Q: The target is a thioredoxin-like fold domain-containing protein.

Target sequence: MQFVITTTFVRGYMSKKAVFYHAGCPVCVDAEKNVANALDRSRYSVEIVHLGEQKGRITEAEAAGVKSVPALVLEGQPFHINFGAGLDALK

Starting minibinder: KFKKLMNKFKKYMEKILKKLEEEEDPDLEDAKQDLKILKLMFDIFMKKAGPGEDDIKNFIRYMKYFIDILEEIGEDPEYIEELIEEAEELL

Folding the sequences together gives this model.
Amino acid sequence: MQFVITTTFVRGYMSKKAVFYHAGCPVCVDAEKNVANALDRSRYSVEIVHLGEQKGRITEAEAAGVKSVPALVLEGQPFHINFGAGLDALK
Amino acid sequence: KFKKLMNKFKKYMEKILKKLEEEEDPDLEDAKQDLKILKLMFDIFMKKAGPGEDDIKNFIRYMKYFIDILEEIGEDPEYIEELIEEAEELL
């Protein structure tokens, strides 16, 4: 019997989805380095999204409850790392 | 009062993380990694967090996620539940 991984599963647990939203500000750079890059890619499916460059994704961040960047959305739950840059300012 | 609650939460996260590091239980490795990331995010958030409504709600989100971690490792969530109630009174 084989419960072997396809492209998205690791044996014995499921990868947790993590989306890191930022806009390239100094706090965002620090948070990317110290938080987003610290996520173990064998345990987390990590996506890094620059909302200044990908403005079409601002709506999805708002729907997930993101009000400011930098923020990490873990399994659909928003964690604001800093309230320095509101999403309206990026539009 | 908000800062005191954040310090209590931070100290409790550190206590649990130290316990997980000392036990080295492979069945709890996922919870340990989740807690490491949560603490990294909270340490940045805490430095500049004020007593605003968004800051308090964000703090409550960190604590609710930590309760999920406590349940995964079989620890009693009551102390954190009490901190959440105190934080909700600030809203």
């Amino acid at each position: 019997m084989q419960f072997v991984i396809t492209t998205t599963f690791v044996r014995g647990y499921m990868s947790k989805k993590a989306v890191f939203y930022h806009a390239g500000c100094p706090v965002c750079v620090d948070a990317e380095k110290n938080v987003a890059n610290a996520l173990d890619r064998s345990r987390y499916s990590v996506e890094i999204v620059h909302l200044g460059e990908q403005k079409g994704r601002i709506t999805e961040a708002e729907a997930a409850g993101v009000k400011s960047v930098p923020a990490l959305v873990l399994e659909g739950q928003p964690f604001h790392i800093n309230f320095g840059a509101g999403l309206d300012a990026l539009k | 009062k908000f800062k005191k609650l954040m310090n209590k939460f931070k100290k409790y996260m550190e206590k649990i993380l130290k316990k997980l590091e000392e036990e080295e239980d492979p069945d709890l490795e996922d919870a340990k990694q989740d807690l490491k990331i949560l603490k990294l995010m909270f340490d940045i958030f805490m430095k500049k967090a004020g007593p605003g409504e968004d800051d308090i709600k964000n703090f409550i989100r960190y604590m609710k996620y930590f309760i999920d971690i406590l349940e995964e490792i079989g620890e009693d969530p009551e102390y954190i539940e009490e901190l959440i109630e105190e934080a909700e009174e600030l809203l």

Every structure and binding outcome here is computed, and none is measured.

Would E29W/D54Y help or hurt the predicted interaction with the target?

A: It is predicted to hurt. Binder W29 lies against target R43, as the glutamate did. Y54 gains a hydrogen bond to target S68 but gives up the aspartate's salt bridge to K67, which may be the cost. The starting design remains the incumbent, the best so far, on which each mutant is built.

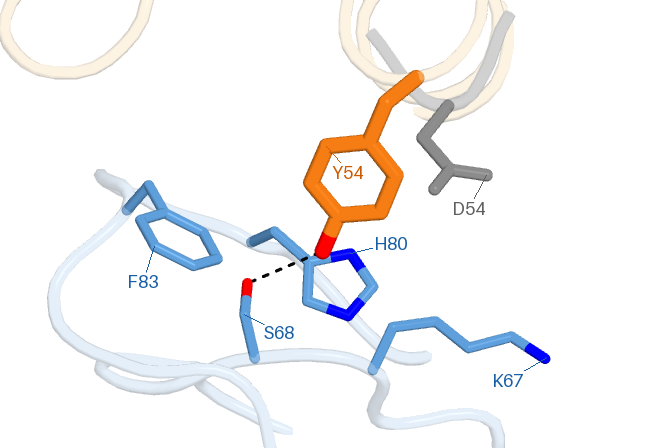
D54Y near target K67, S68, H80 and F83, with the old side chain gray, the new one orange and target residues blue. The close-ups each come from a single predicted structure, whose polar contacts are dashed; the text goes by what most predictions agree on, which may be fewer bonds.

Q: Should I prioritize D34A/N58M when choosing which binders to make?

A: No, deprioritize it; predicted binding falls sharply. In the incumbent, D34 forms a salt bridge with target K16 and a hydrogen bond with Y44, while binder N58 hydrogen-bonds to the backbone and side chain of target H80. Nonpolar replacements are ill suited to those bonds, but the mutant has no reliable docked structure to show which edit matters.

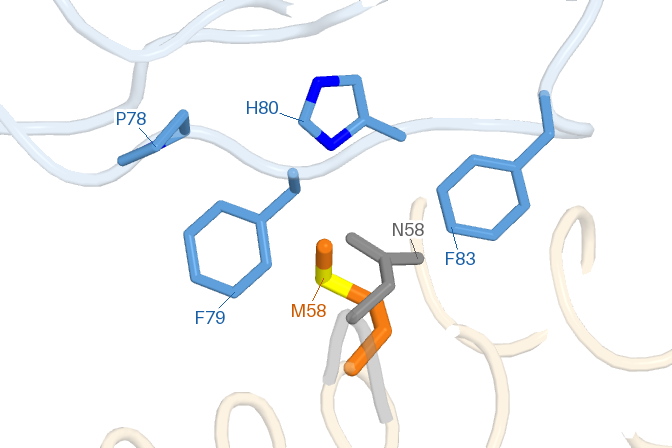
N58M beside target P78, F79, H80 and F83.

Q: If the binder carried M41Y/I44W, would its modelled binding get stronger?

A: No, it is expected to weaken greatly. Binder M41 nestles among target V35, L72, F79 and I81, and binder I44 also touches that isoleucine. Two aromatic rings may crowd this hydrophobic patch, though the mutant cannot be placed with confidence.

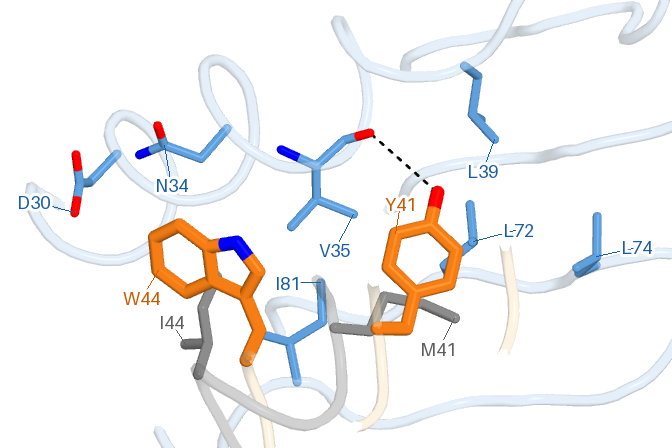
M41Y/I44W with target residues including V35, L39, L72 and I81.

Q: Is the target expected to be bound less tightly after D34E/L38I?

A: Yes, less tightly, by the prediction. Binder position 38 contacts target F79 either way. The longer E34 keeps the salt bridge to target K16, but loses the hydrogen bond to Y44 and approaches the like-charged E75. Placement of the acid may matter, although I38 could contribute too.

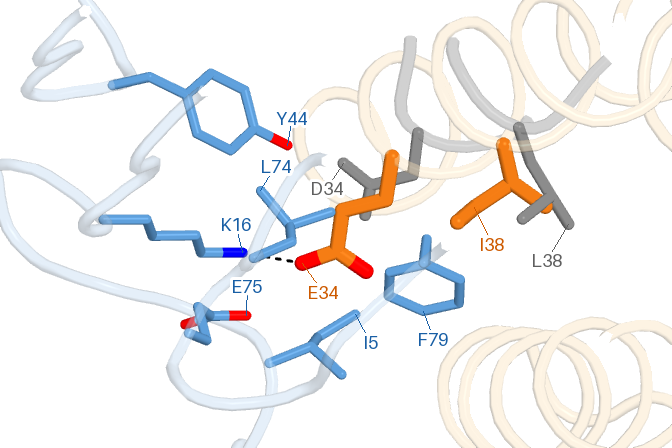
D34E/L38I near target K16, Y44, E75 and F79.

Q: Would I44M/Y65F help or hurt?

A: Neither, really; predicted binding is about the same. Binder M44 reaches target D30 and A31 in addition to I81. Binder F65 keeps the tyrosine's contacts with target L74 and F79, suggesting that the hydroxyl is dispensable. Neither edit is kept from this mutant.

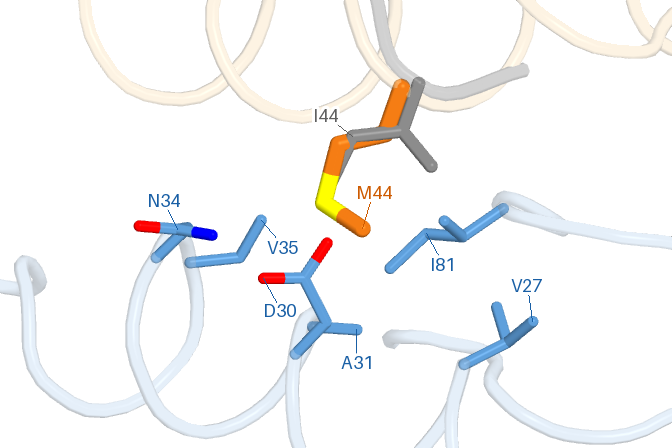
I44M among target residues including D30, A31 and I81.

Q: Does L40K/D55H deserve priority?

A: Yes, prioritize it; predicted binding rises. Binder L40 only grazes target N34, V35 and A38, whereas K40 settles against A38. Binder H55 contacts target F83, as the aspartate did. A histidine ring may be a better neighbor for phenylalanine than a carboxylate, and lysine can pack with its stem while leaving its charge in water. Neither effect is isolated, and both edits enter the new incumbent.

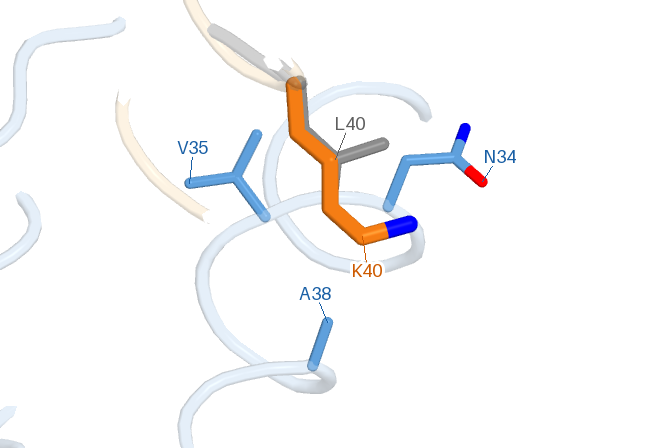
L40K alongside target N34, V35 and A38.

Q: With M41Y/N58H, would computed binding get stronger?

A: No, computed binding becomes much weaker, with no dependable bound arrangement. Tyrosine may not fit where binder M41 meets target V35, L72, F79 and I81. Histidine can form hydrogen bonds, but perhaps not in the geometry that binder N58 offers target H80.

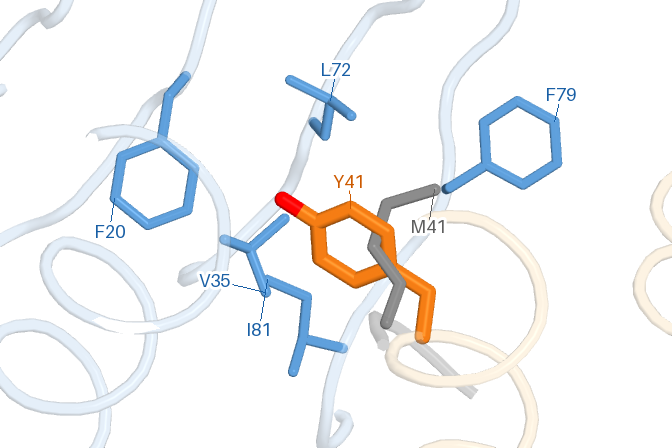
M41Y amid target F20, V35, L72, F79 and I81.

Q: Will K40L/I44M loosen the predicted hold on the target?

A: No, it is predicted to be about equally tight. Binder L40 again only brushes the target, while M44 adds target D30 to the A31 and I81 contacts. This hints that H55 supplied the earlier gain, unless M44 offsets the loss of K40. The incumbent keeps K40 and I44.

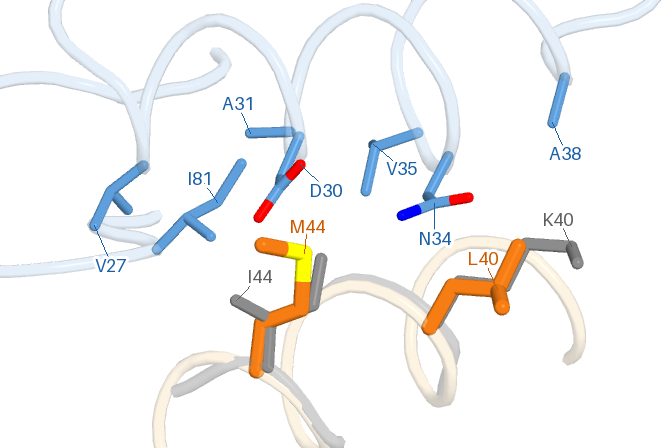
K40L/I44M near target D30, A31, A38 and I81.

Q: Would F45M/D54M help or hurt the interaction?

A: Hurt, according to the prediction. Binder M45 preserves the backbone hydrogen bond to target I81 and the contact with F83. Binder M54 lies against target K67, H80 and F83, but cannot form the salt bridge. The added packing apparently fails to repay the lost charge, the lost aromatic ring, or both.

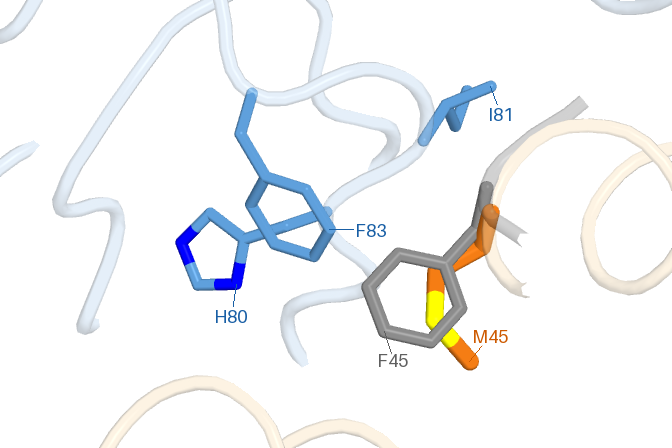
F45M next to target H80, I81 and F83.

Q: Should L38I/D54Y be high on my list to make?

A: No; expected binding falls. Binder I38 still touches target F79, and Y54 again exchanges the salt bridge with target K67 for packing and a hydrogen bond to S68. Each edit has appeared in an earlier unfavorable pair, so either could be responsible.

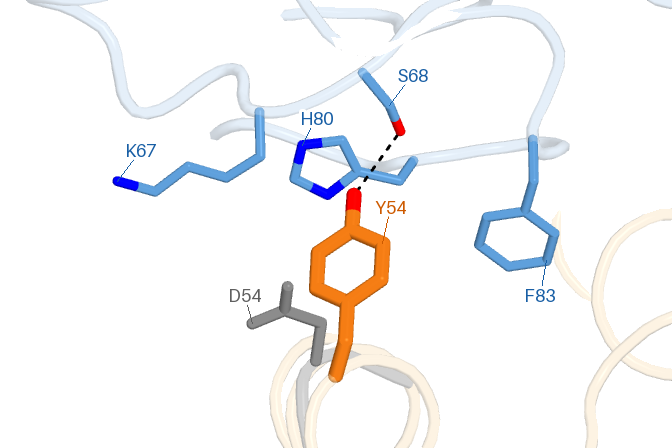
D54Y with target K67, S68, H80 and F83.

Q: If the binder carried L38Q/F45V, would predicted binding strengthen?

A: No, it is predicted to weaken substantially. Binder Q38 still meets target F79, but brings a polar amide where leucine offered hydrocarbon. V45 touches target I81, yet lacks the phenylalanine's contact with F83 and the backbone hydrogen bond to I81. A short, branched side chain may change how this part of the helix sits.

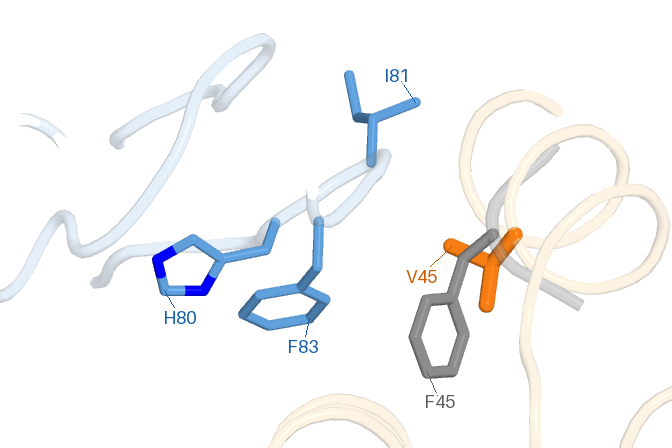
F45V beside target H80, I81 and F83.

Q: Is the modelled complex less tight after D30S/Y62W?

A: Yes, it is modelled as far less tight. Binder S30 loses the salt bridge to target R43 and hardly reaches that residue. W62 retains contact with target F79 but drops the tyrosine's hydrogen bond to the H80 backbone. Two separate polar anchors disappear together, which plausibly accounts for the decline.

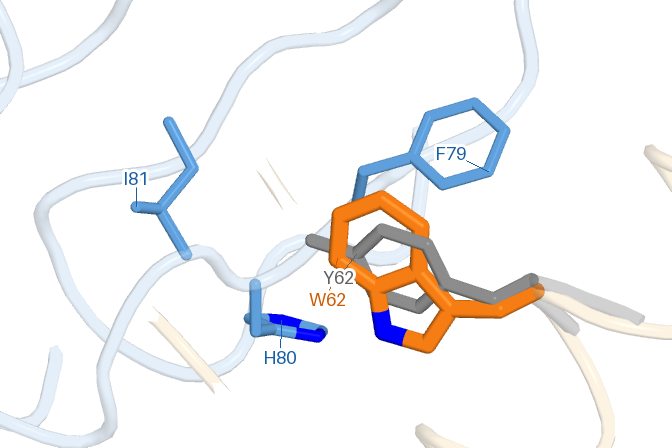
Y62W near target F79, H80 and I81.

Q: Does I37Y/D54F help or hurt?

A: It hurts predicted binding a great deal. Binder I37 rests on target A38 and L39; tyrosine adds contacts with V35 and L72 and a hydrogen bond to the V35 backbone. Meanwhile, binder F54 loses the salt bridge to target K67, and binder D34 loses a backbone hydrogen bond with target Y44. The larger residue at 37 may displace its neighbors even while making extra contacts.

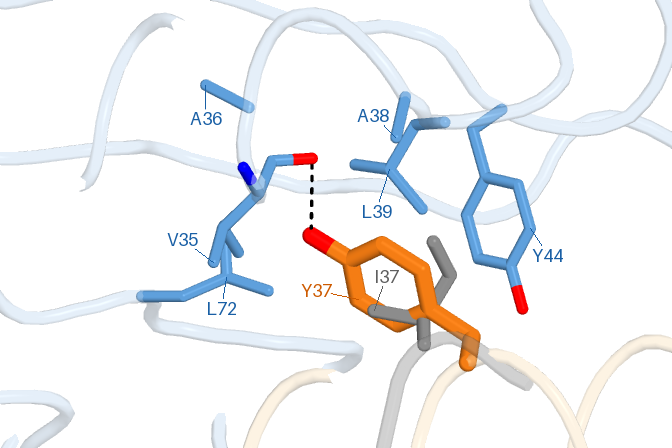
I37Y among target V35, A38, L39, Y44 and L72.

Q: Should I prioritize D30L/M41F?

A: No, deprioritize it; computed binding drops steeply. Binder L30 touches target R43 without pairing with its charge. F41 keeps the methionine's contacts with target V35, L72 and I81 but loses F79. A rigid ring may follow this surface less well than a flexible chain, though the missing salt bridge could matter as much.

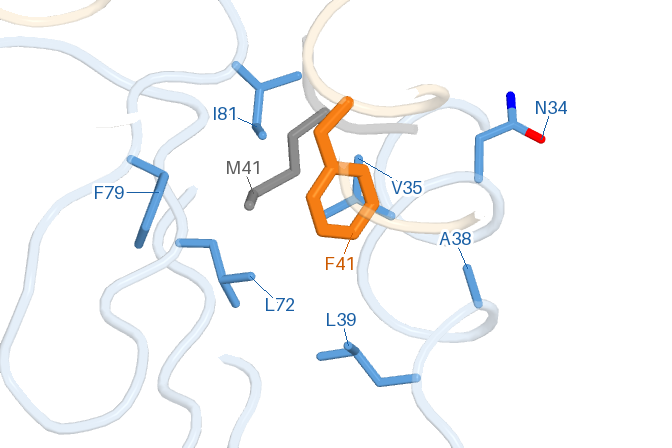
M41F with target residues including V35, L72, F79 and I81.

Q: Would I37R/H55S make the expected binding stronger?

A: No, it is expected to be far weaker. Binder R37 hydrogen-bonds to target Y44 and keeps L39, but loses A38 and brings a charge to a nonpolar spot. Binder S55 scarcely reaches target F83, where histidine made contact. Both edits give up packing, a likely cause.

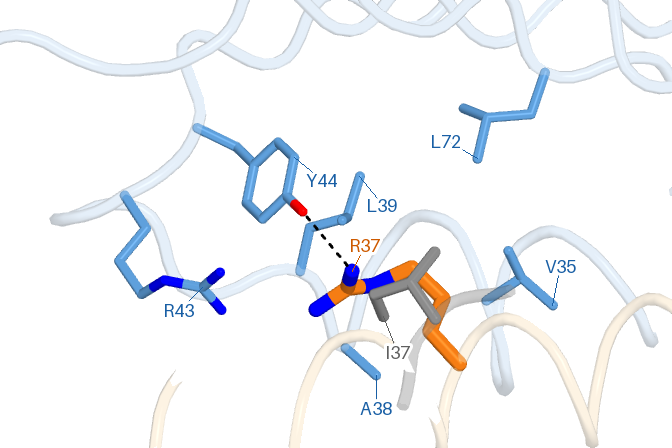
I37R near target A38, L39, R43 and Y44.

Q: Will the target be held less tightly in the prediction after Y65F/D68Q?

A: No, it is predicted to be held more tightly. Binder F65 stays on target L74 and F79 while losing Q77, and binder position 68 has no lasting target contact before or after. Elsewhere, binder D30 gains packing and a backbone hydrogen bond with target R43, though it nears the like-charged D40, and binder D34 loses its salt bridge to target K16. These mixed changes do not clearly explain the gain. Both edits join the incumbent.

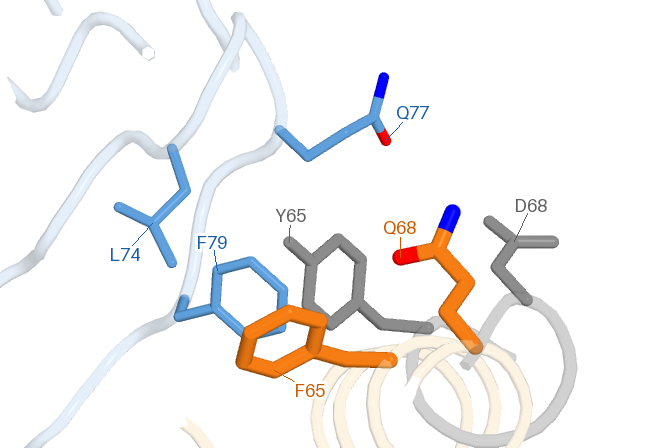
Y65F/D68Q with target L74, Q77 and F79.

Q: Would D34Q/M41P help or hurt?

A: It is predicted to hurt badly. The incumbent's D34 now pairs with target R43 and hydrogen-bonds to Y44; glutamine replaces these with a hydrogen bond to target E75. Binder P41 retains only target I81 from the methionine's hydrophobic partners, and proline may also distort the binder's second helix.

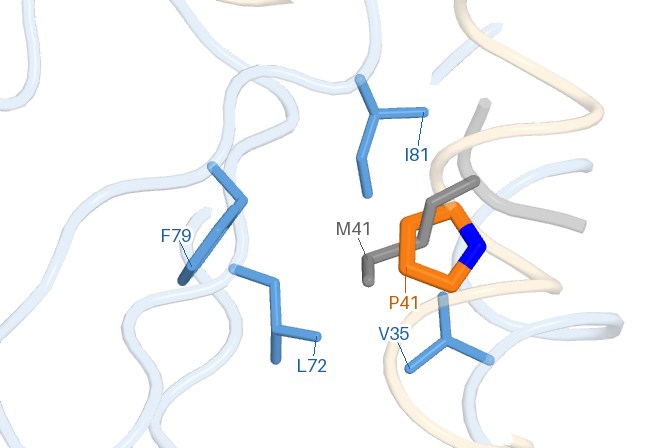
M41P facing target V35, L72, F79 and I81.

Q: Is M41G/N58H one to prioritize?

A: No; predicted binding falls a long way, and no trustworthy complex emerges. Glycine removes the side chain that meets target V35, L72, F79 and I81, and tends to destabilize helices. Binder H58 may also disrupt the hydrogen bonds to target H80, so the cause remains unresolved.

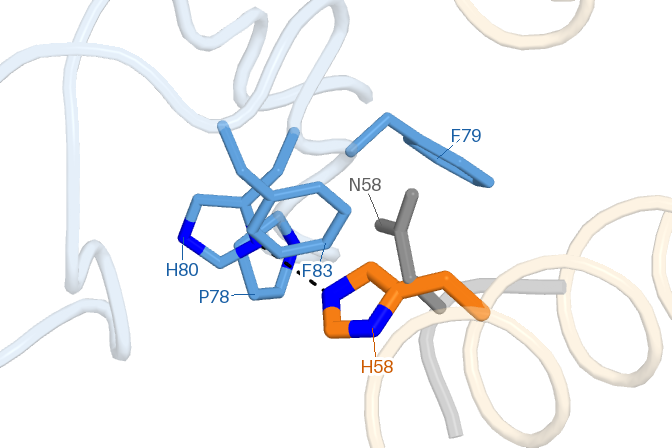
N58H beside target P78, F79, H80 and F83.

Q: If the binder carried M41A/F45M, would modelled binding get stronger?

A: No, modelled binding weakens instead. Binder A41 still touches target V35 and I81 but no longer reaches L72 or F79. Binder M45 keeps the backbone hydrogen bond to target I81 but loses F83. Thinner hydrophobic coverage is a reasonable explanation.

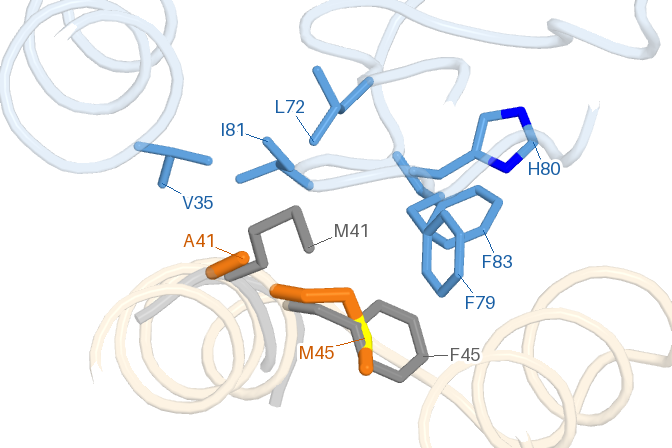
M41A/F45M with target V35, L72, F79, I81 and F83.

Q: Which design comes out best overall?

A: The incumbent carrying L40K/D55H/Y65F/D68Q. It is predicted to bind far better than the starting design, and its interface is modelled with confidence.

Final sequence: KFKKLMNKFKKYMEKILKKLEEEEDPDLEDAKQDLKILKKMFDIFMKKAGPGEDHIKNFIRYMKFFIQILEEIGEDPEYIEELIEEAEELL

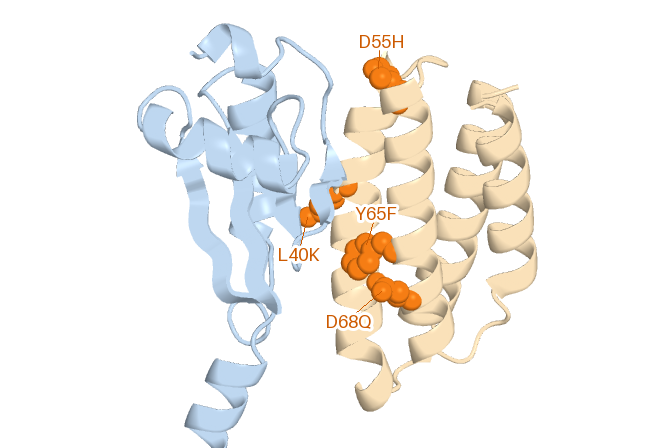
The whole final complex, with the target pale blue, the binder pale orange and the side chains changed by L40K/D55H/Y65F/D68Q as orange spheres.

Q: What does this target want from a binder?

A: The predictions favor a fitted hydrophobic center with well-placed polar groups around it. Because the edits come in pairs, each position's preference is an inference.

On the binder's second helix, they favor flexible M41 against target V35, L72, F79 and I81; every mutant replacing it fares worse, whether with something larger or smaller. Beside it, they favor aliphatic I37 against target A38 and L39, leucine at binder position 38, and aromatic F45 against target F83, with its backbone bonded to I81.

On the third helix, they favor the amide of N58 and the hydroxyl of Y62 for hydrogen bonds to target H80, while binder R61, never varied, bonds to the target P78 backbone. A ring at binder position 65 covers target L74 and F79, and binder H55 lies against target F83. Binder K40 and Q68 accompany improvements, but their own contributions are uncertain.

At the edges, the predictions favor aspartates at binder positions 30 and 34, near target R43 and Y44. They also favor binder D54 near target K67, although that pair only touches in the final model, without a salt bridge. They argue against trading these acids for hydrophobic bulk, putting a large ring or a charge at binder position 37, or shrinking the side chains that reach target F83.